# Minibinder edits against an Lrp/AsnC family transcriptional regulator

Target, an Lrp/AsnC family regulator from Pseudomonadota: MELDRTDHRILKVLQLDGRISNRDLAERVALSPSACLKRVKRLEQTGVICRYLAELDLGRVRNSVTVFAEVTLKRHQVADFVAFEAELAAIPEVIEACQISGRFDFLVTFVCRDIDHYRELSDGLLDSGSGVSTIASNIRMKVSKAFAGYPLA

Starting binder, 72 residues: MKIEPRIEGNTLIAEISELKSDREWYRGAREAAKVFAPILAALYDAGYERSRAAADPEDGRLEIEVRPRRRQ

This is the structural model for those sequences.
Amino acid sequence: MELDRTDHRILKVLQLDGRISNRDLAERVALSPSACLKRVKRLEQTGVICRYLAELDLGRVRNSVTVFAEVTLKRHQVADFVAFEAELAAIPEVIEACQISGRFDFLVTFVCRDIDHYRELSDGLLDSGSGVSTIASNIRMKVSKAFAGYPLA
Amino acid sequence: MKIEPRIEGNTLIAEISELKSDREWYRGAREAAKVFAPILAALYDAGYERSRAAADPEDGRLEIEVRPRRRQ
């Protein structure tokens, strides 16, 4: 399956405005409403568009702290990575995580009520026999640039 | 505490019930992860990857969904 320039234009708009009407989207990308709808449906059906989400200003909802945890495991077999990933899946405060090709193994993003809450969770990972060797914690102080979509043509 | 793992389609599900505290969730969920880890490792070897995970301590539920890996 291959995406063309018009598909990229549709995605560029939709990634920032998922509630745009098909009529307005079609106008922005210079398509008829029927052609636009057909393309959007295909992008959804093929999984290029996997889901629509609302972006929250969490500070207006609750007190929170965001921590970027640099996690190093004791062992580095595939099974050790998979086991750690399964443990992360069980922690709702972990909102994302990825394996890193660098000085540590995982970069894990926590969103917690406060620092004490974060410390409880991170200490739990260290204490659990989970295979975690070290955790270096980096408290997010300021968002200098928020996600504003992927650079698409 | 009671842990009931199962598989539905592409999703590994653990129901964790009879919790006495919120702290018991993390202990029960870690036990479920130990059960899931070898299964997830076998799925990884078979060309699958984790696509979604949801933990709901209030409903006592952990879900891990897998999907075929995209080849690059």

The site centres on a helical stretch of the target, V78 to A90, with small nonpolar side chains and the acidic E85 and E87. Beside it lie the loop bearing P92 and E93 and a second helix bearing E120 and L121. The binder covers this surface with its first helix, its third and fourth strands, and a loop.

All structures and binding changes are computed, not measured in the lab. Each design is compared with its parent, the best design so far, beginning with the starting binder.

## 1. R30S/I64S

The binder's helix residue R30 rests against target E87 and S128, and I64, on the fourth strand, against target A86 and A89. The design is predicted to bind worse and is dropped. It has no reliable pose. Both serines remove packing surface, and either could be responsible.

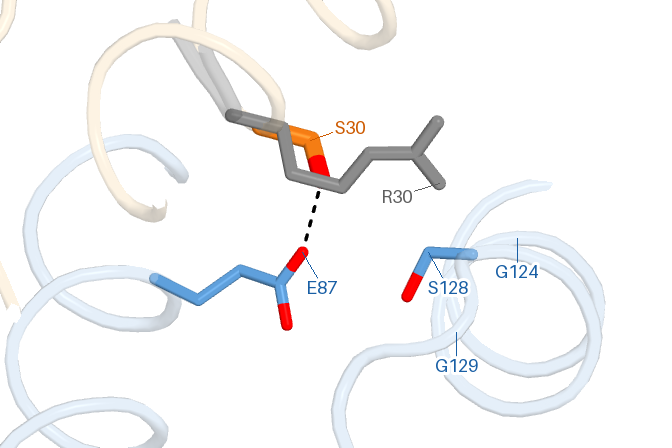
R30S near target E87, G124, S128 and G129, with the old side chain gray, the new one orange and target residues blue. In every panel, a dashed line is a polar contact in that particular model; some don't hold up in repeat predictions, and the text doesn't count them.

## 2. R50Y

R50, on the binder's third strand, hydrogen-bonds to the backbone of target E85. With tyrosine, predicted binding is about the same, so the parent stays. Y50 only grazes E85, and binder R52 now lies near the like-charged target R51. The hydrogen bond appears dispensable.

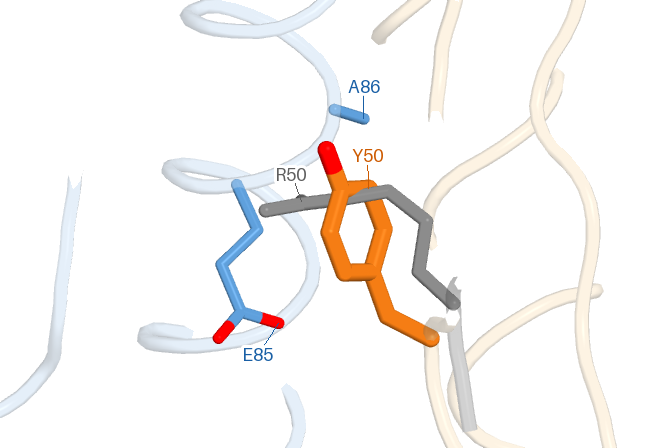
R50Y beside target E85 and A86.

## 3. E24D/A55P

Binder E24, in the helix, has no consistent target contact, while A55, on the third strand, sits against target A90 and P92. The modelled interaction gets weaker, and neither edit is kept. The pose is uncertain. Proline lacks a backbone NH and may distort the strand, although its effect is not separated from that of E24D.

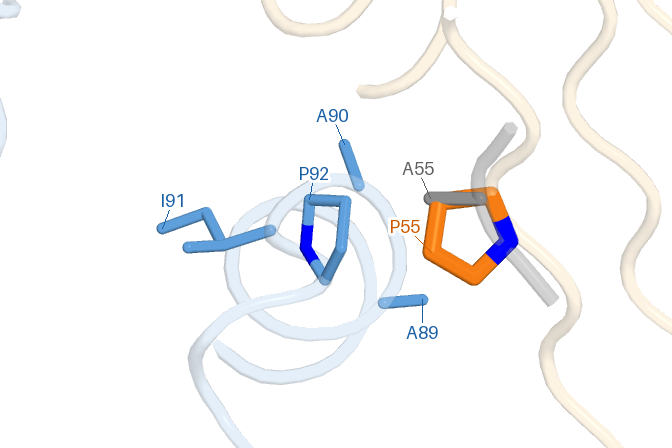
A55P beside target A89, A90, I91 and P92.

## 4. R30H/A55I

These edits replace binder R30, which meets target E87 and S128, and binder A55, which meets target A90 and P92. The pair is predicted to impair binding severely and is discarded. No dependable pose emerges. Histidine has less reach and charge than arginine, and isoleucine is bulkier than alanine; either change may contribute.

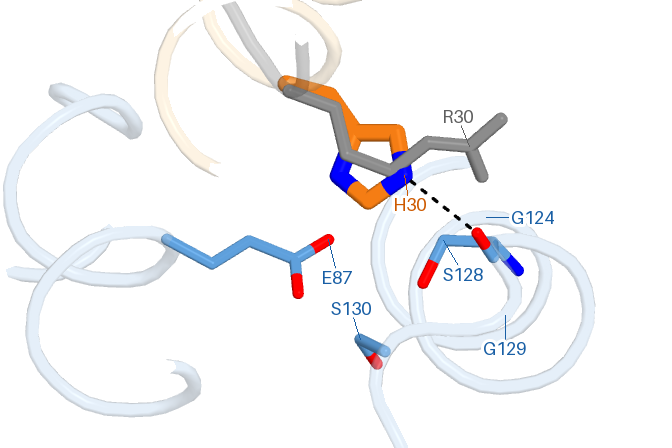
R30H near target E87, G124, S128, G129 and S130.

## 5. W25Y/A55E

The binder's helix residue W25 donates a hydrogen bond to the backbone of target A90, a residue that binder A55 touches along with P92. This design is predicted to bind much worse and is set aside. Its placement is unresolved. Glutamate may be too large and polar for this nonpolar contact, but the pairing leaves the cause open.

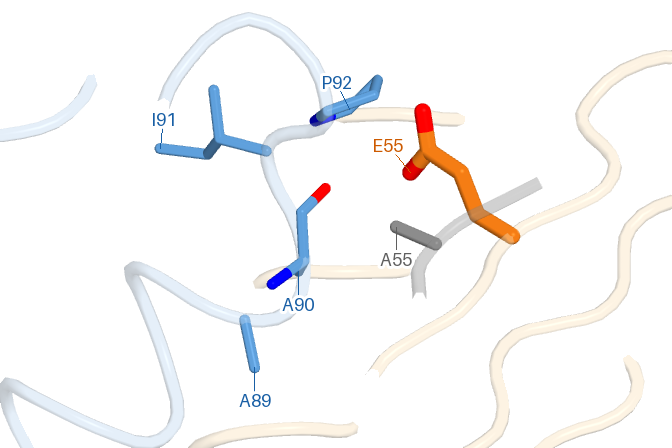
A55E beside target A89, A90, I91 and P92.

## 6. A53R

The methyl group of binder A53, on the third strand, lies against target A89. Arginine makes the modelled interaction far weaker, and the parent is retained. With no trustworthy pose to inspect, the likely explanation is that a long, charged side chain cannot fit where the strand runs close to the target helix.

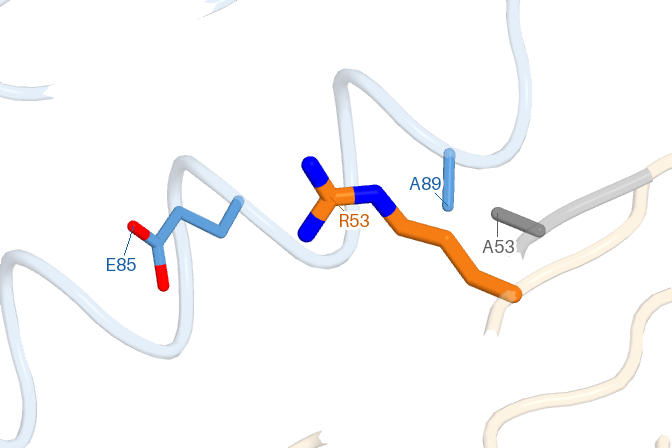
A53R near target E85 and A89.

## 7. A29L

A29, in the binder's helix, only brushes target A90. Leucine is predicted to impair binding greatly and is not kept. The variant has no reliable pose. A light contact need not mean spare room, and the larger side chain may push the helix away from the target or disturb the binder's own packing.

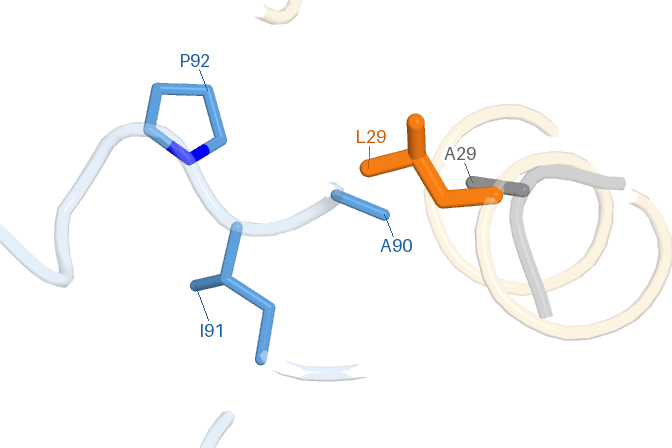
A29L laid onto the parent's pose, near target A90, I91 and P92.

## 8. Y26I

The binder's helix residue Y26 hydrogen-bonds to target E93 and leans on target L121. The isoleucine design is predicted to bind worse, so tyrosine stays. The new contacts cannot be assigned with confidence. Isoleucine is shorter and has no side-chain donor, which suggests that reaching E93 with a polar group matters.

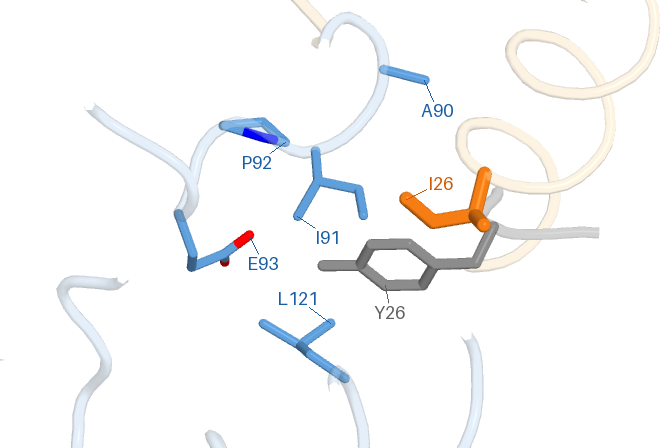
Y26I near target A90, I91, P92, E93 and L121.

## 9. A29V/A37E

Both alanines belong to the binder's helix, A29 lightly touching target A90 and A37 resting on target A83. The modelled interaction becomes much weaker, and both edits are dropped. The pose is unsettled. Valine may crowd position 29, as proposed for leucine, and glutamate brings bulk and charge to a nonpolar contact, but their shares are unknown.

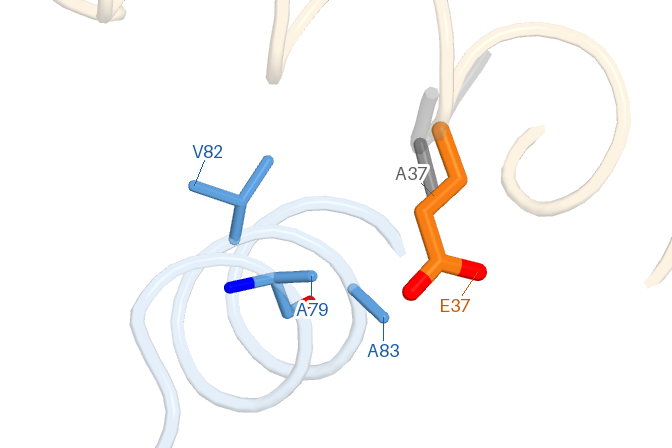
A37E laid onto the parent's pose, near target A79, V82 and A83.

## 10. W25Y

Here binder W25, the donor to the backbone of target A90, is replaced on its own. Predicted binding is essentially unchanged, and the parent stands. Y25 makes only marginal contact with A90, so this hydrogen bond seems to add little. The result points to A55E as the main source of the loss in design 5.

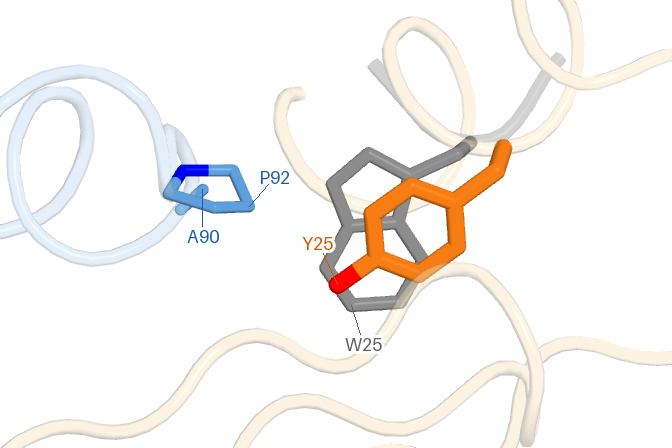
W25Y beside target A90 and P92.

## 11. L40Y/L62V

Binder L40, in the helix, contacts target V82, and L62, on the fourth strand, covers target A89 and A90. Together the edits are predicted to impair binding sharply, and neither is adopted. No convincing pose results. Tyrosine could crowd one contact while the shorter valine leaves a gap at the other.

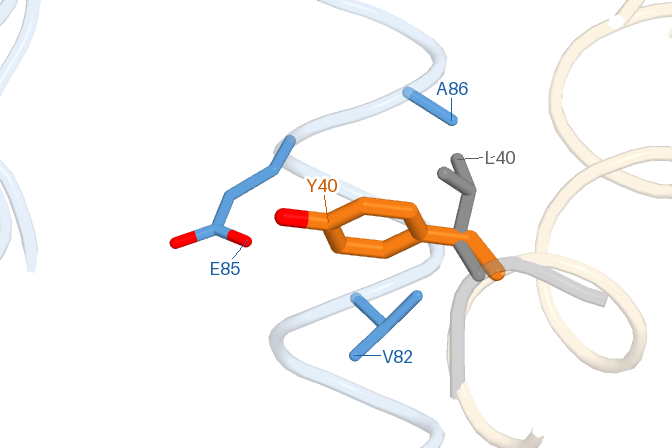
L40Y near target V82, E85 and A86.

## 12. L40F

Binder L40, which lies against target V82, now changes alone. The design is predicted to bind worse and is rejected. Its pose is also uncertain. Since phenylalanine is still hydrophobic, shape is the likelier problem: a rigid ring may fit less well than leucine, which would also be consistent with design 11.

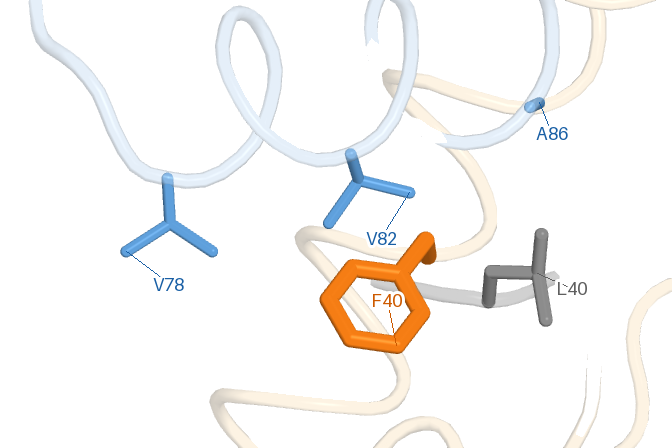
L40F near target V78, V82 and A86.

## 13. P57D

P57, in a binder loop, packs against target P92. Aspartate leaves the modelled interaction much weaker, so proline is retained. The model gives no firm placement. The edit probably costs both a nonpolar contact and loop rigidity, and it adds negative charge near an acidic part of the target.

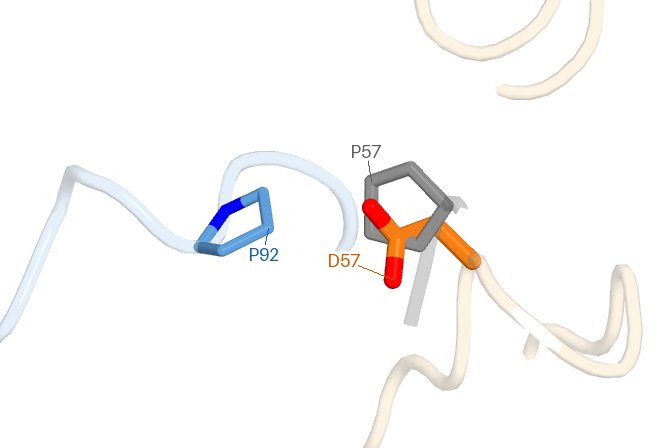
P57D beside target P92.

## 14. A55L

Binder A55, nestled against target A90 and P92, is edited alone. Leucine is predicted to bind far worse and is not carried forward. Again there is no reliable pose. Every design with a larger residue here has lost predicted binding, and this single nonpolar replacement suggests that size is enough to cause the loss.

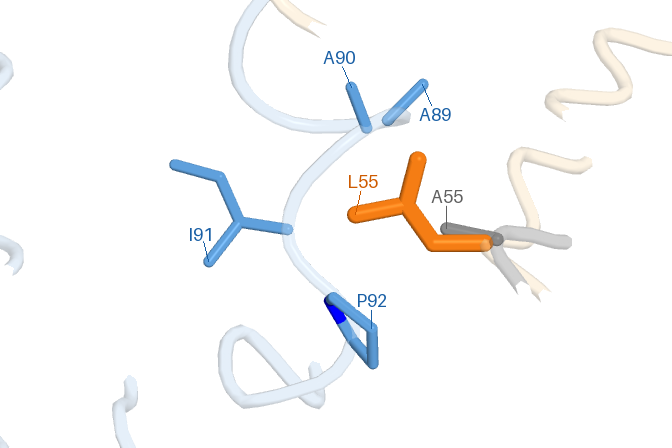
A55L laid onto the parent's pose, near target A89, A90, I91 and P92.

## 15. A53G

Glycine removes the methyl group with which binder A53 touches target A89. The modelled interaction is about as strong as before, and the parent remains. G53 has no persistent target contact, and binder R30 loses its packing against target E87. Position 53 evidently tolerates a smaller residue much better than a large one.

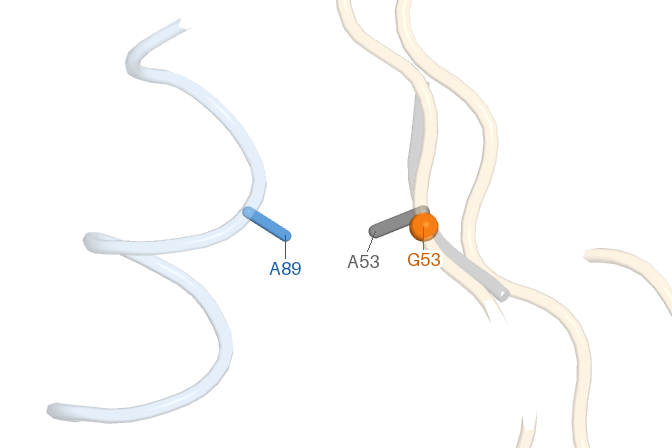
A53G beside target A89.

## 16. A53S

Serine adds a hydroxyl to binder A53, opposite target A89. The edit is predicted to improve binding, and this design becomes the parent. S53 still packs against A89, so it seems small enough for the space. No new hydrogen bond to the target appears, and the contacts do not explain the gain.

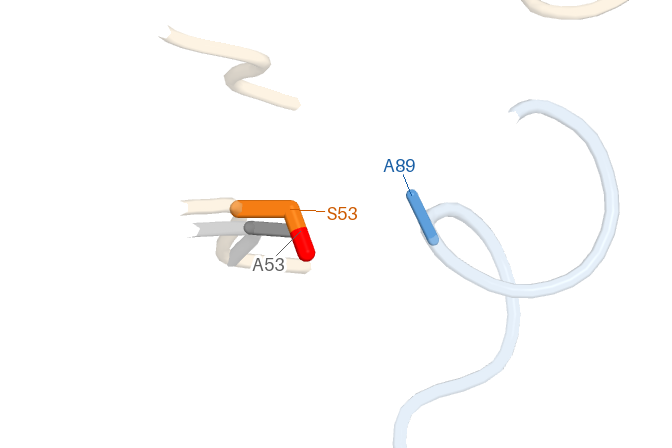
A53S beside target A89.

## 17. S53Y

In the new parent, binder S53 sits against target A89. The tyrosine design is predicted to bind much worse, so serine is kept. No credible pose is found. Tyrosine also has a hydroxyl, but carries it on a large ring, and like arginine it probably exceeds the room available.

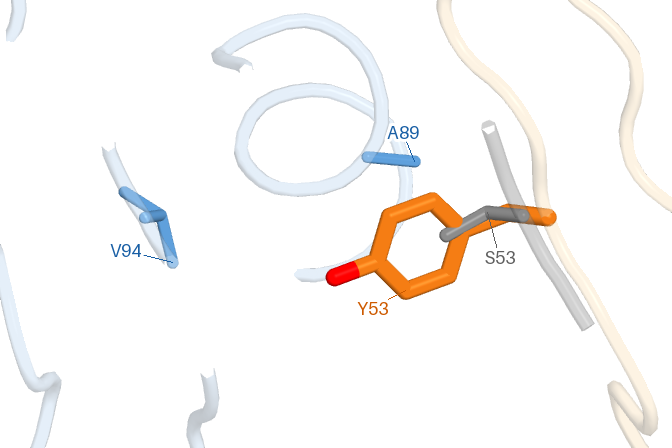
S53Y near target A89 and V94.

## 18. R50I

In this parent, binder R50 makes only slight contact with target E85. With isoleucine the modelled interaction gets much stronger, and the design, carrying R50I/A53S, becomes the parent.

I50 itself hardly touches E85, but binder L40 gains packing against target A86, and binder L62 regains it against target A89. The benefit is therefore probably indirect: a β-branched residue suits a strand and may help seat the neighbouring side chains. Removing the charge seems insufficient, since tyrosine made no appreciable difference in the starting binder.

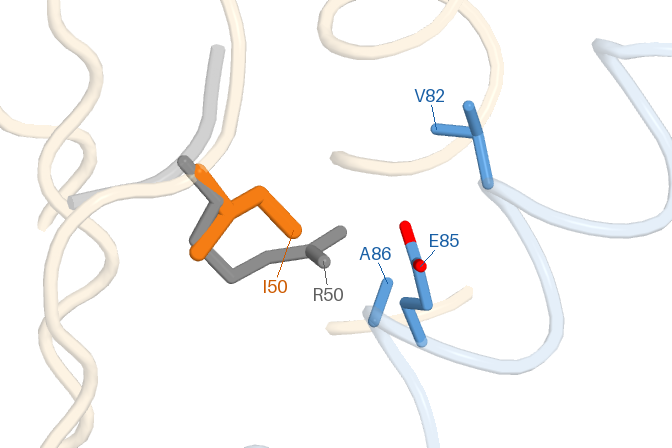
R50I near target V82, E85 and A86.

## 19. Y26R/A41L

Both edits lie in the binder's helix. Y26 hydrogen-bonds to target E93 and packs against E93 and L121, while A41 touches target A79. The design is predicted to bind better, and both edits are kept.

R26 forms a salt bridge with E93, and L41 spreads across target V78, A79 and V82. Meanwhile binder R23 loses its salt bridge to target E120, and binder I64 its contact with target A86. Charge pairing and wider hydrophobic coverage are both plausible sources of the gain, but neither edit is tested alone.

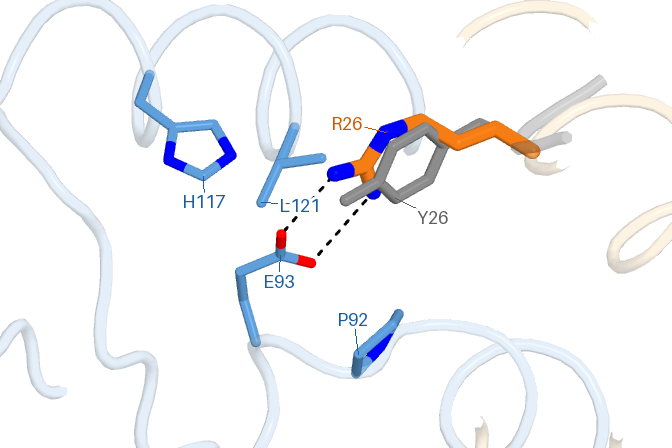
Y26R near target P92, E93, H117 and L121.

## The best design

The best design is Y26R/A41L/R50I/A53S. It is predicted to bind far better than the starting binder, and its interface is modelled with confidence.

Final sequence: MKIEPRIEGNTLIAEISELKSDREWRRGAREAAKVFAPILLALYDAGYEISRSAADPEDGRLEIEVRPRRRQ

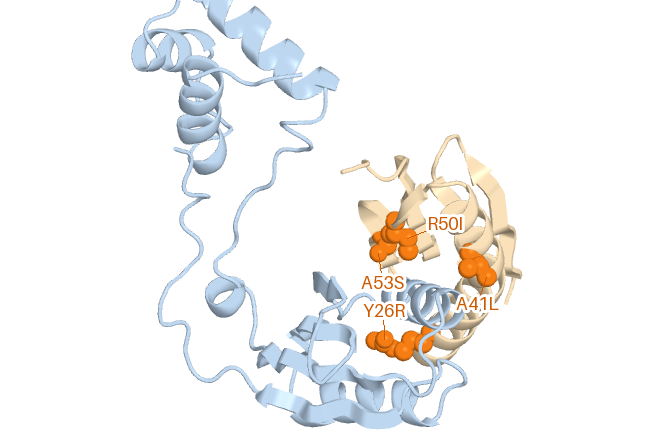
The final complex, with the target pale blue, the binder pale orange and the side chains that differ from the start shown as orange spheres.

## What the target wants from a binder

The predictions favor close nonpolar packing along the target's V78 to P92 surface. From the binder's helix, A33 and L40 meet target A86, A37 meets A83, L41 covers V78, A79 and V82, and Y44 adds to the contact on V78. From the strands, L62 covers target A89 and A90, and I64 touches A89. Binder W25 and P57 both rest on target P92.

Where the two chains approach closely, small binder residues are favored: alanine at 29 and 55, and serine at 53. At binder position 50, isoleucine gives the largest predicted gain despite scarcely touching the target.

Around this patch, the predictions favor long side chains that can pair with the target's acidic groups. Binder R26 and R30 form salt bridges with target E93 and E87, respectively, although neither bridge is assessed in isolation. The starting hydrogen bonds from binder W25 and R50 to the target backbone appear expendable.

The predictions argue against bulky residues at binder positions 29, 53 and 55, an aromatic ring at 40, isoleucine at 26 and aspartate in place of P57. Shortening binder R30, L62 or I64, or placing glutamate at 37, is also suspect, though that evidence comes only from paired edits.